The target is the chaperone modulatory protein CbpM from Amorphus: MSYTEDQVVATVETLSVERLRRWVAEGWIIPATGEAVLTFTEIDVARVRLVCHLTDELDVGEEAVPVILSLLDQVHGLRGELKRLAGAIERQPETVRDAIRRELEPDRTG

The starting binder is a 114-residue nanobody (VHH): QVQLQESGGGLVQAGGSLRLSCAASGSFFSLYLVGWYRQAPGKQREFVAISLGSFSGEAGSVKGRFTISRDNAKNTVYLQMNSLEPEDTAVYYCNVLDGWEEYWGQGTQVTVSA

Structure prediction before any mutation:
């Protein structure tokens, strides 16, 4: 599903078109290219909504927003790597999986 | 794929408290940004609270009354709602986000009577 600028602004109550355009210009939000108008995915809208919450509700300074967004992207990448590794382990024989499980999760540690 | 199930809603008198729970299925729950939103009849969905790792924050409208917390071992996030007011009446939704994936629960009704 894709959204126009006006639809995004209508969905996120505290957002203005000027703010959205500024965030696109800053590279915080990267909508689809090659169109006569900008189009936004549902994930783009979720990202816009997050920026609004950080700045408007949680008083996060604007200078921290790109750092937070960059870190969020890194966490997403790391989780993807972990899922791939877990999948590879899951395809191993039970003896191998058990050996790995013992090494990764000793009993009590704390 | 993450599946979310909210619980803990109900009818409560003004001044009372409720604790909402959101149980998540799936791996690596601790690596998601988790939030609570609410939607009252005829209104747009409104931000309530957010948690990622040790970070948490609540919307200004509920600050001091609502607290989000998280138990990664149980894949569960909580919303403790104190000093409830009729204006808090809404369907409360749990949300999970990582910037590239987003999942919503089906919601739990909270009704605060005068």
């Amino acid at each position: 599903m894709s959204y126009t600028e006006d639809q995004v602004v209508a969905t996120v109550e505290t957002l203005s078109v000027e703010r959205l355009r500024r965030w696109v210009a800053e590279g915080w939000i990267i909508p689809a290219t090659g169109e006569a108008v900008l189009t936004f995915t549902e994930i783009d809208v979720a990202r816009v909504r997050l920026v609004c919450h950080l700045t408007d509700e949680l008083d996060v300074g604007e200078e921290a927003v790109p750092v937070i967004l960059s870190l969020l992207d890194q966490v997403h990448g790391l989780r993807g790597e972990l899922k791939r590794l877990a999948g590879a382990i899951e395809r191993q024989p039970e003896t191998v999986r058990d050996a790995i499980r013992r090494e990764l999760e000793p009993d009590r540690t704390g | 794929q993450v599946q979310l199930q909210e619980s803990g809603g109900g009818l409560v008198q003004a001044g009372g408290s409720l604790r909402l729970s959101c149980a998540a299925s799936g791996s690596f729950f601790s690596l998601y940004l988790v939030g609570w939103y609410r939607q009252a009849p005829g209104k747009q969905r409104e931000f309530v609270a957010i948690s990622l790792g040790s970070f948490s924050g609540e919307a200004g409208s509920v600050k001091g009354r609502f607290t989000i917390s998280r138990d990664n071992a149980k894949n569960t996030v909580y919303l403790q709602m104190n000093s409830l007011e009729p204006e808090d009446t809404a369907v409360y939704y749990c949300n999970v986000l990582d910037g590239w994936e987003e999942y919503w629960g089906q919601g739990t009704q909270v009704t605060v009577s005068a």

The site is largely helical. It includes the target's Ala46, Arg49, Leu50, His53, Glu57 and Leu58 and, further along the chain, Leu72, His76, Arg79, Leu82 and Lys83. The nanobody meets it with all three CDRs and part of its framework. Numbering is sequential along each chain, not by an antibody scheme, and residues belong to the binder unless assigned to the target. All structures and binding outcomes here come from computation, not measurement. Each mutant is made from, and compared with, the current lead, initially the starting binder.

F28R gives a lower predicted affinity. In CDR1, Phe28 lies against the target's Arg79, Leu82, Lys83 and Ala86, whereas the arginine mutant cannot be placed reliably. A positive charge beside two basic side chains is a likely cause.

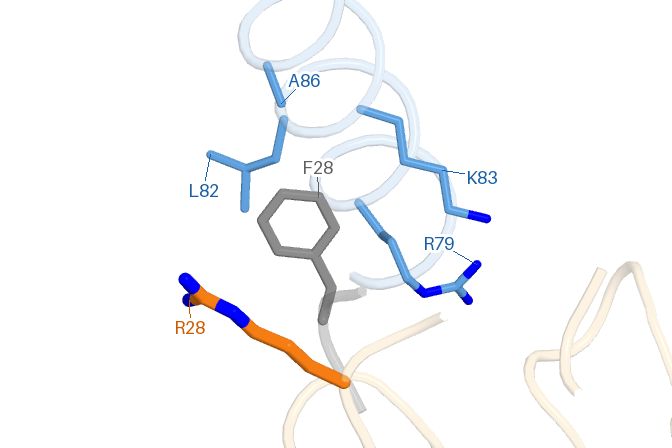
F28R laid onto the lead's pose near target Arg79, Leu82, Lys83 and Ala86, with the old side chain gray, the new one orange and target residues blue. Throughout, dashed lines are the polar contacts of just the one model drawn; a bond that most other predictions lack is treated as absent in the text.

With F28Y, predicted affinity is essentially unchanged. Tyrosine keeps the contacts with target Arg79, Leu82 and Lys83, gives up Ala86 and hydrogen-bonds to the Leu82 backbone. The ring seems to serve equally well with a hydroxyl, and the lead keeps Phe28.

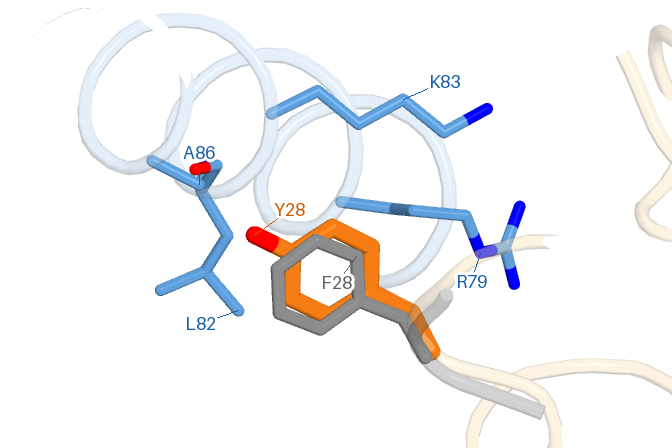
F28Y beside target Arg79, Leu82, Lys83 and Ala86.

Combining F28Y, L33W and W100R lowers predicted affinity, and no dependable pose emerges. In the lead, Leu33 of CDR1 touches target Leu50 and Leu72, while Trp100 of CDR3 rests on target His76 and hydrogen-bonds to Asp73. Since F28Y alone is neutral, suspicion falls on the added bulk at 33 or the lost ring at 100.

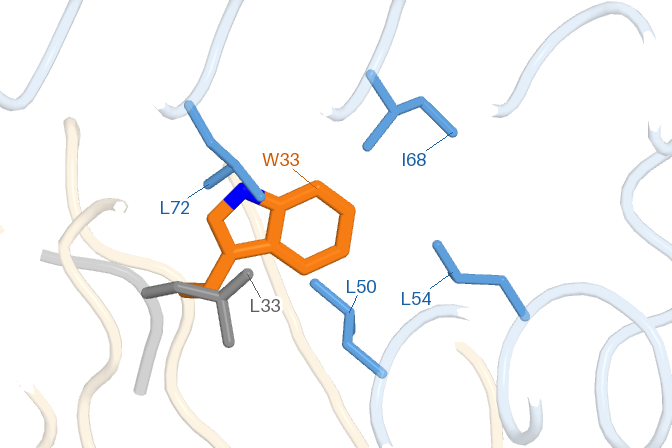
L33W with target Leu50, Leu54, Ile68 and Leu72.

For F28H, Y32H and A59L together, predicted affinity is much lower. The binding mode becomes uncertain. Histidines replace the larger rings of Phe28 and Tyr32, which both meet target Arg79, with Tyr32 also hydrogen-bonded to target Lys83. Ala59 in CDR2 only grazes target Glu57. No single replacement can be blamed.

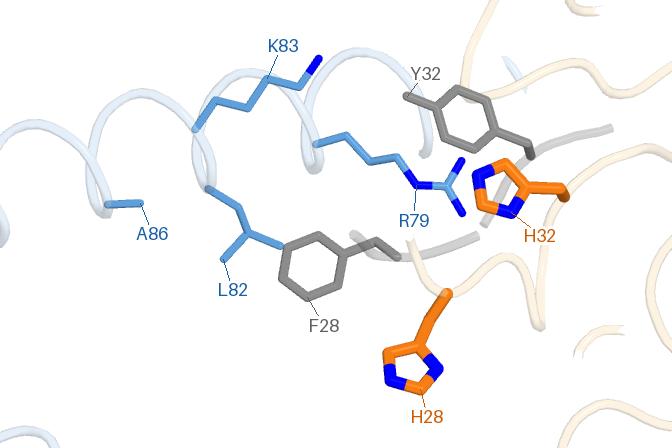
F28H and Y32H near target Arg79, Leu82, Lys83 and Ala86.

I50Y makes predicted affinity much lower. Ile50 of CDR2 makes only light contact with target Leu50 and Leu58, and the mutant has no trustworthy placement. A long, rigid ring may not fit where the compact isoleucine does.

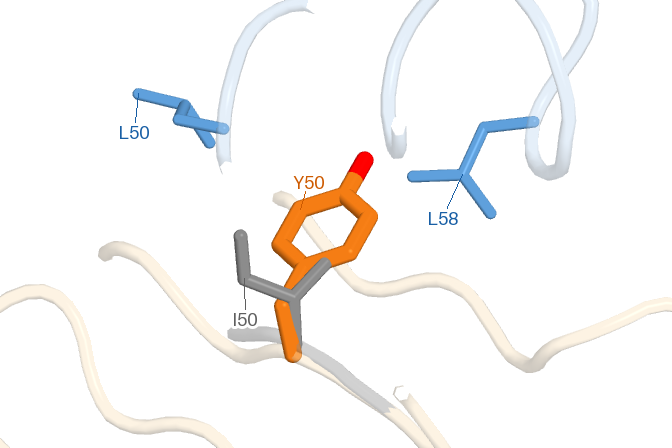
I50Y laid onto the lead's pose, with target Leu50 and Leu58.

L97H results in higher predicted affinity. Leu97 in CDR3 scarcely reaches target Ala46, but histidine sits against both Ala46 and Leu50 and hydrogen-bonds to the Ala46 backbone. The pose shifts, bringing Leu33 and Ile50 onto target His53, and Ile50 onto target Glu57, while Phe28 leaves target Arg79, Leu82 and Lys83. A flat ring apparently seats CDR3 better on this helix. This mutant becomes the current lead.

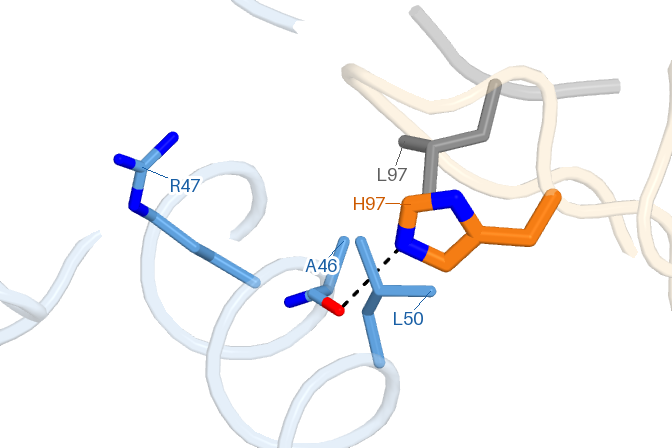
L97H beside target Ala46, Arg47 and Leu50.

The mutant carrying Y32I, V34M and N95M has a higher predicted affinity. Met95 in CDR3 reaches target His53, whereas Asn95 has no steady contact. Position 32 stays marginal near target Arg79, and neither residue at 34 engages the target. Elsewhere, Phe29 settles on target Arg79 and Leu82 and Phe28 regains Lys83, although Phe47 leaves target His53 and packing on Ala46 declines. The methionine contact and a reseated CDR1 are plausible contributors, but their effects cannot be separated. All three replacements are carried forward.

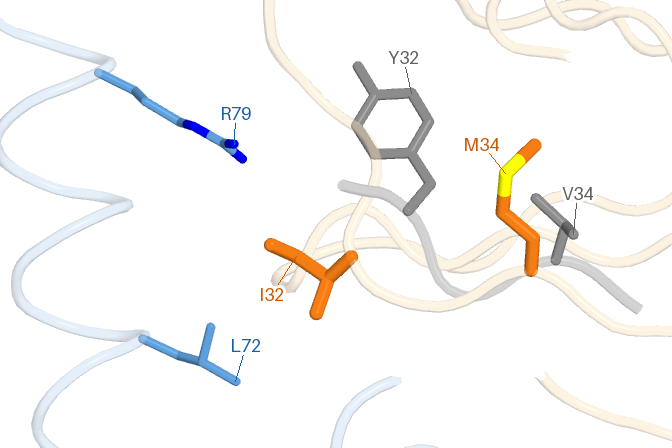
Y32I and V34M with target Leu72 and Arg79.

After L33E, predicted affinity is much lower. Leu33 now lies against target Leu50 and His53, and glutamate leaves the complex poorly defined. Burying a carboxylate against leucine would probably be costly.

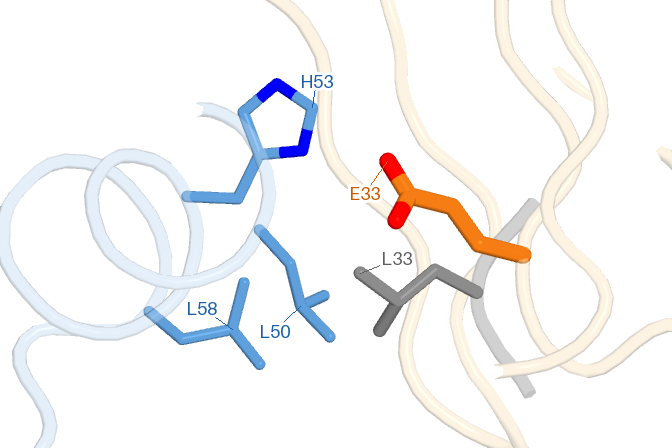
L33E near target Leu50, His53 and Leu58.

F29W, D98T and G99L jointly give a much lower predicted affinity. Trp29 keeps Phe29's contacts with target Leu82 and Lys83 but meets Arg79 through a backbone hydrogen bond in place of packing. Ser30 and position 98 both lose their backbone hydrogen bonds to target Arg79. Leu99 reaches target His76, where glycine merely skims Leu50 and Leu72. Disturbed bonding around Arg79 may outweigh that gain, though the responsible replacement is unknown.

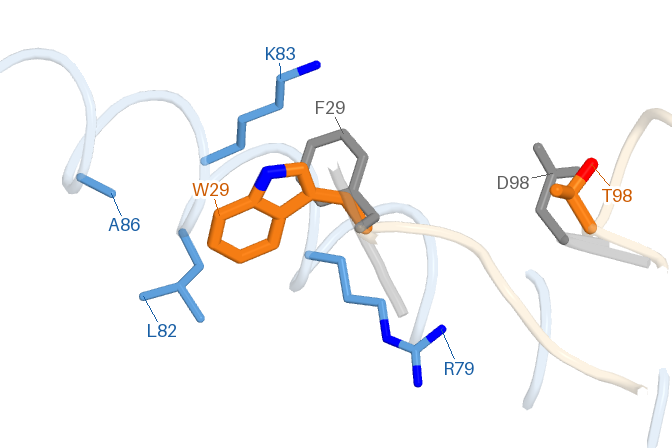
F29W and D98T, with the old binder laid onto the new pose, near target Arg79, Leu82, Lys83 and Ala86.

With F29Y, I50K and W100S, predicted affinity is far lower, and the model finds no convincing arrangement. Each changes a hydrophobic contact residue: Phe29 on target Arg79, Leu82 and Lys83, Ile50 on target His53, Glu57 and Leu58, and Trp100 on target Ile43 and His76. All become more polar, which may weaken several patches at once.

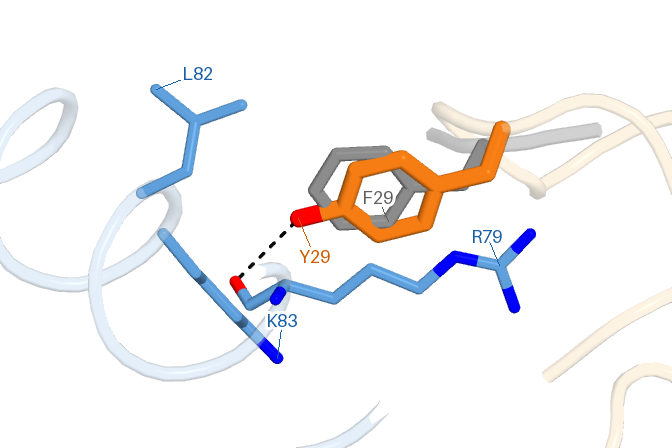
F29Y beside target Arg79, Leu82 and Lys83.

L33H yields a much lower predicted affinity. No reliable pose replaces the one in which leucine touches target Leu50 and His53. As glutamate also fares badly, polarity close to the backbone may be the problem here, even without a full charge.

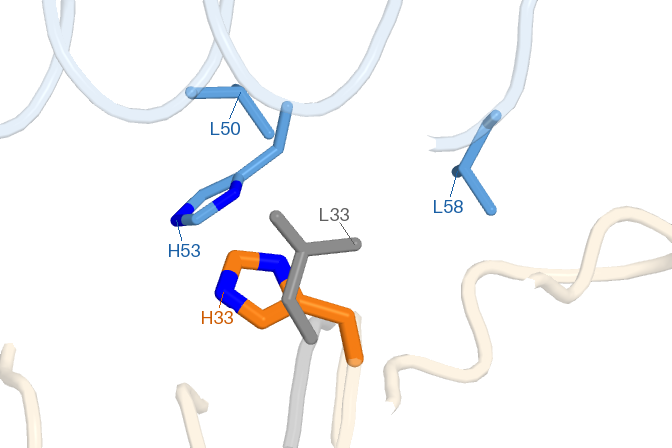
L33H with target Leu50, His53 and Leu58.

S56R leaves predicted affinity about where it was. Serine and arginine alike only brush target Leu58, so this CDR2 position probably faces mostly solvent. Ser56 is retained.

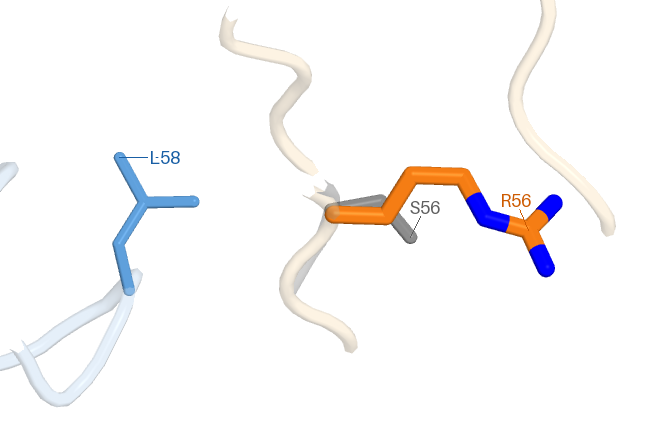
S56R near target Leu58.

Under G99F, predicted affinity is much lower. Phenylalanine turns glycine's faint contacts with target Leu50 and Leu72 into packing and also reaches His76. However, Phe29 loses target Lys83 and Glu101 loses target Ile43. The added contacts alone do not explain the result; CDR3 may need glycine's small size or backbone freedom, which would also fit the mutant containing G99L.

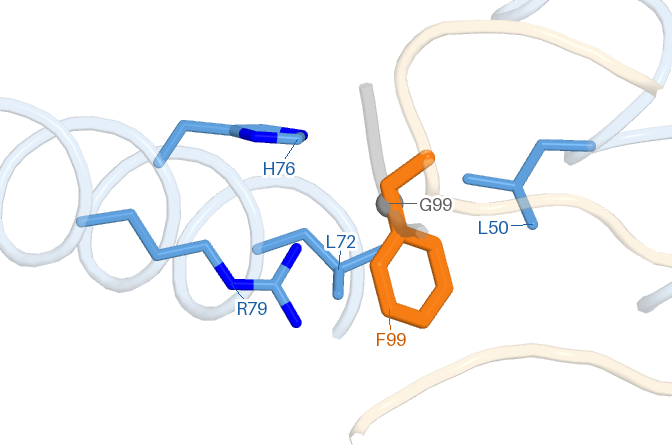
G99F among target Leu50, Leu72, His76 and Arg79.

S30Q, G57D and M95Y together make predicted affinity far lower. The nanobody adopts a different pose. Gln30 keeps the backbone hydrogen bond to target Arg79, but Asp57 in CDR2 pairs with target Arg49, whereas Gly57 lies loosely by Glu57 and Leu58. Tyr95 meets target Glu42 instead of His53. Charge repulsion from target Glu57 or extra bulk at 95 could disfavor the earlier pose.

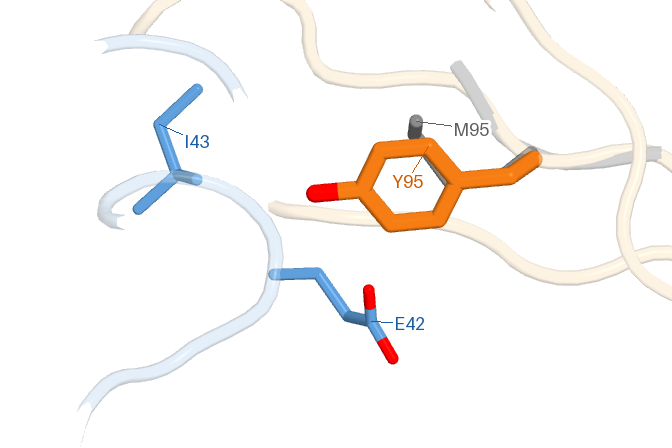
M95Y, with the old binder laid onto the new pose, near target Glu42 and Ile43.

F28L makes no appreciable difference to predicted affinity. By now Phe28 rests only on target Lys83, and leucine does the same. An uncharged side chain with some nonpolar surface seems sufficient in this pose, and the lead is unchanged.

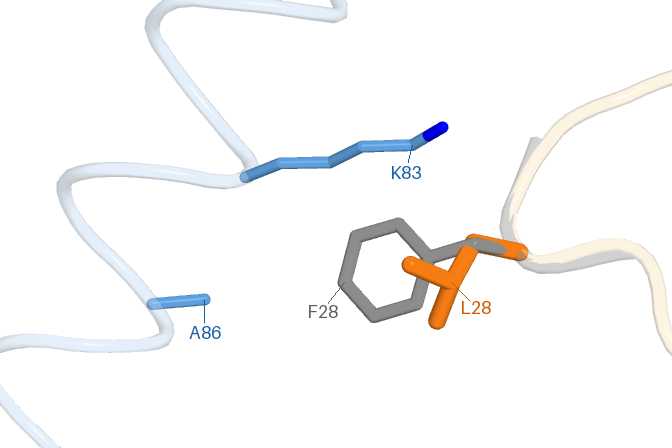
F28L beside target Lys83 and Ala86.

For D98K, predicted affinity is much lower. Asp98 in CDR3 hydrogen-bonds to target Arg79 through its backbone, and the lysine mutant has no well-defined pose. Although lysine has the same backbone atoms, its positive charge near the arginine probably discourages the approach.

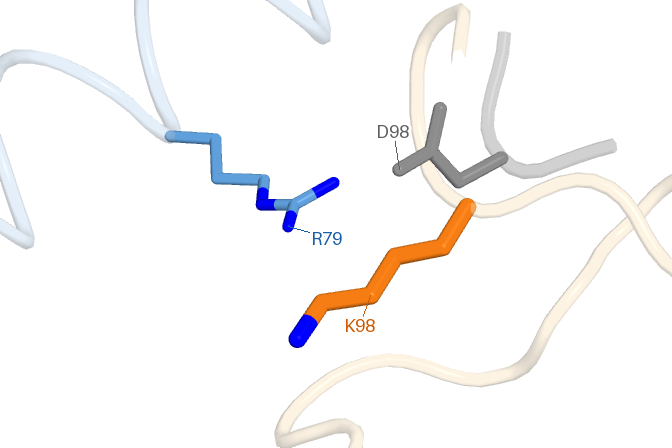
D98K with target Arg79.

Predicted affinity holds roughly steady with L33Y. Tyrosine preserves the contacts with target Leu50 and His53. In the framework, Tyr37 trades target Glu57 for Glu13 and Arg49, and Phe47 regains His53, while Ile50 of CDR2 loses target Leu58. Unlike glutamate or histidine, tyrosine offers a carbon ring with its polar group at the tip, which may explain the tolerance. Leu33 stays.

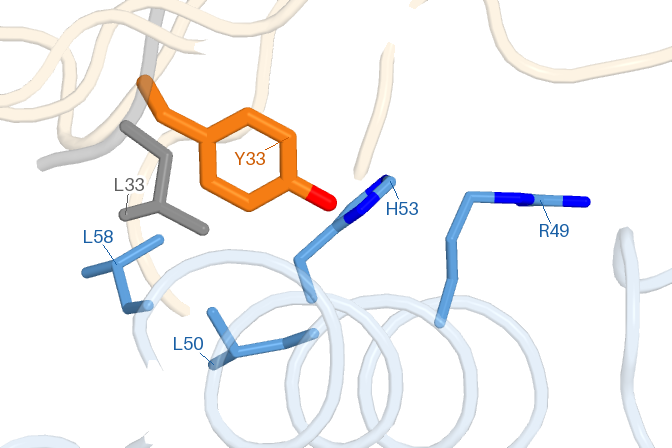
L33Y among target Arg49, Leu50, His53 and Leu58.

The combination of F29L, G57S and E102S has a much lower predicted affinity. Its placement is uncertain. It removes the Phe29 ring from target Arg79, Leu82 and Lys83 and adds a side chain near target Glu57 and Leu58. It also removes the CDR3 carboxylate of Glu102, which forms a salt bridge with target Arg49 and a hydrogen bond with His53. Any of these changes could matter.

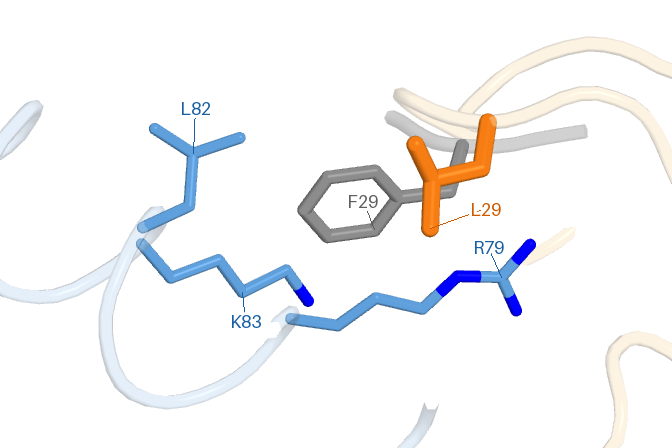
F29L laid onto the lead's pose, with target Arg79, Leu82 and Lys83.

H97F gives a higher predicted affinity. Phenylalanine gives up histidine's hydrogen bond to the backbone of target Ala46, but lies against both Ala46 and Leu50. Tyr37 gains target Glu13 and Arg49 while losing its hydrogen bond to Glu57, Phe47 regains target His53, and Leu33 loses target Leu50 and His53. The progression from leucine through histidine to phenylalanine suggests that a flat ring covering this nonpolar patch matters more than the hydrogen bond. The replacement is kept.

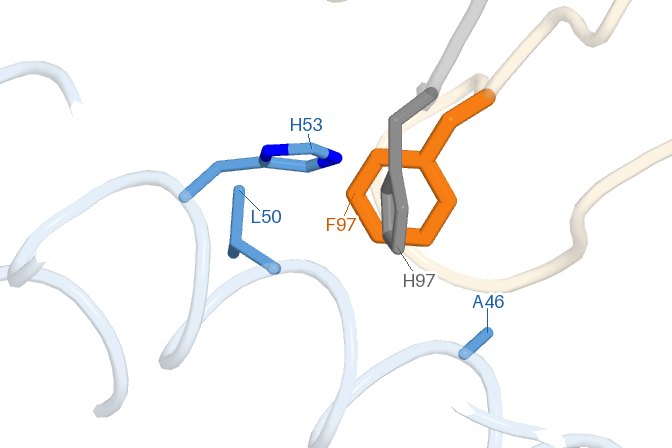
H97F beside target Ala46, Leu50 and His53.

This mutant is the best design overall. It differs from the start by Y32I, V34M, N95M and L97F, with a much higher predicted affinity and a confidently modelled interface.

Its sequence is: QVQLQESGGGLVQAGGSLRLSCAASGSFFSLILMGWYRQAPGKQREFVAISLGSFSGEAGSVKGRFTISRDNAKNTVYLQMNSLEPEDTAVYYCMVFDGWEEYWGQGTQVTVSA

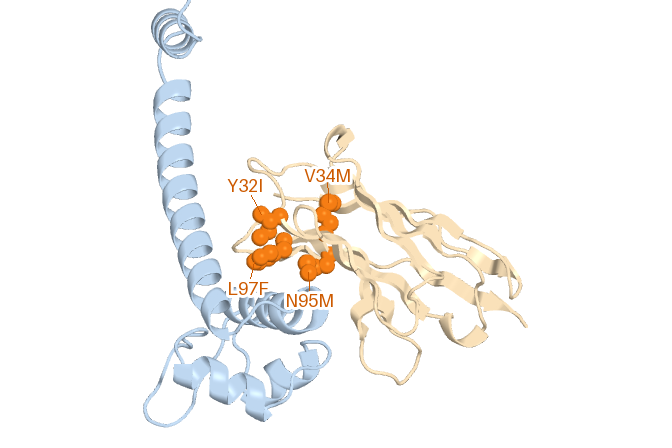
The final complex, with the target pale blue, the binder pale orange and side chains that differ from the start shown as orange spheres.

For this target, the predictions favor an aromatic ring at binder position 97, preferably phenylalanine, over target Ala46 and Leu50. Around it, Tyr37, Phe47 and Ile50 meet target His53, Leu52 and Phe55 cover target Leu58, and Trp100 lies on target Ile43 and His76. Phe29 covers target Arg79, Leu82 and Lys83, and the backbones of Ser30 and Asp98 hydrogen-bond to Arg79. Glu102 pairs with target Arg49, and framework Arg45 with target Glu13. Support for Phe29, Trp100 and Glu102 comes from contacts and combined replacements only, and Ile32, Met34 and Met95 are favored only as a set.

The predictions also favor glycine at 99, isoleucine at 50, aspartate at 98 and leucine or tyrosine at 33. There is some latitude at 56, and for tyrosine or leucine at 28. They disfavor positive charge at 28 or 98 near target Arg79, glutamate or histidine at 33, and large rings at 50 or 99, even where a ring adds contacts.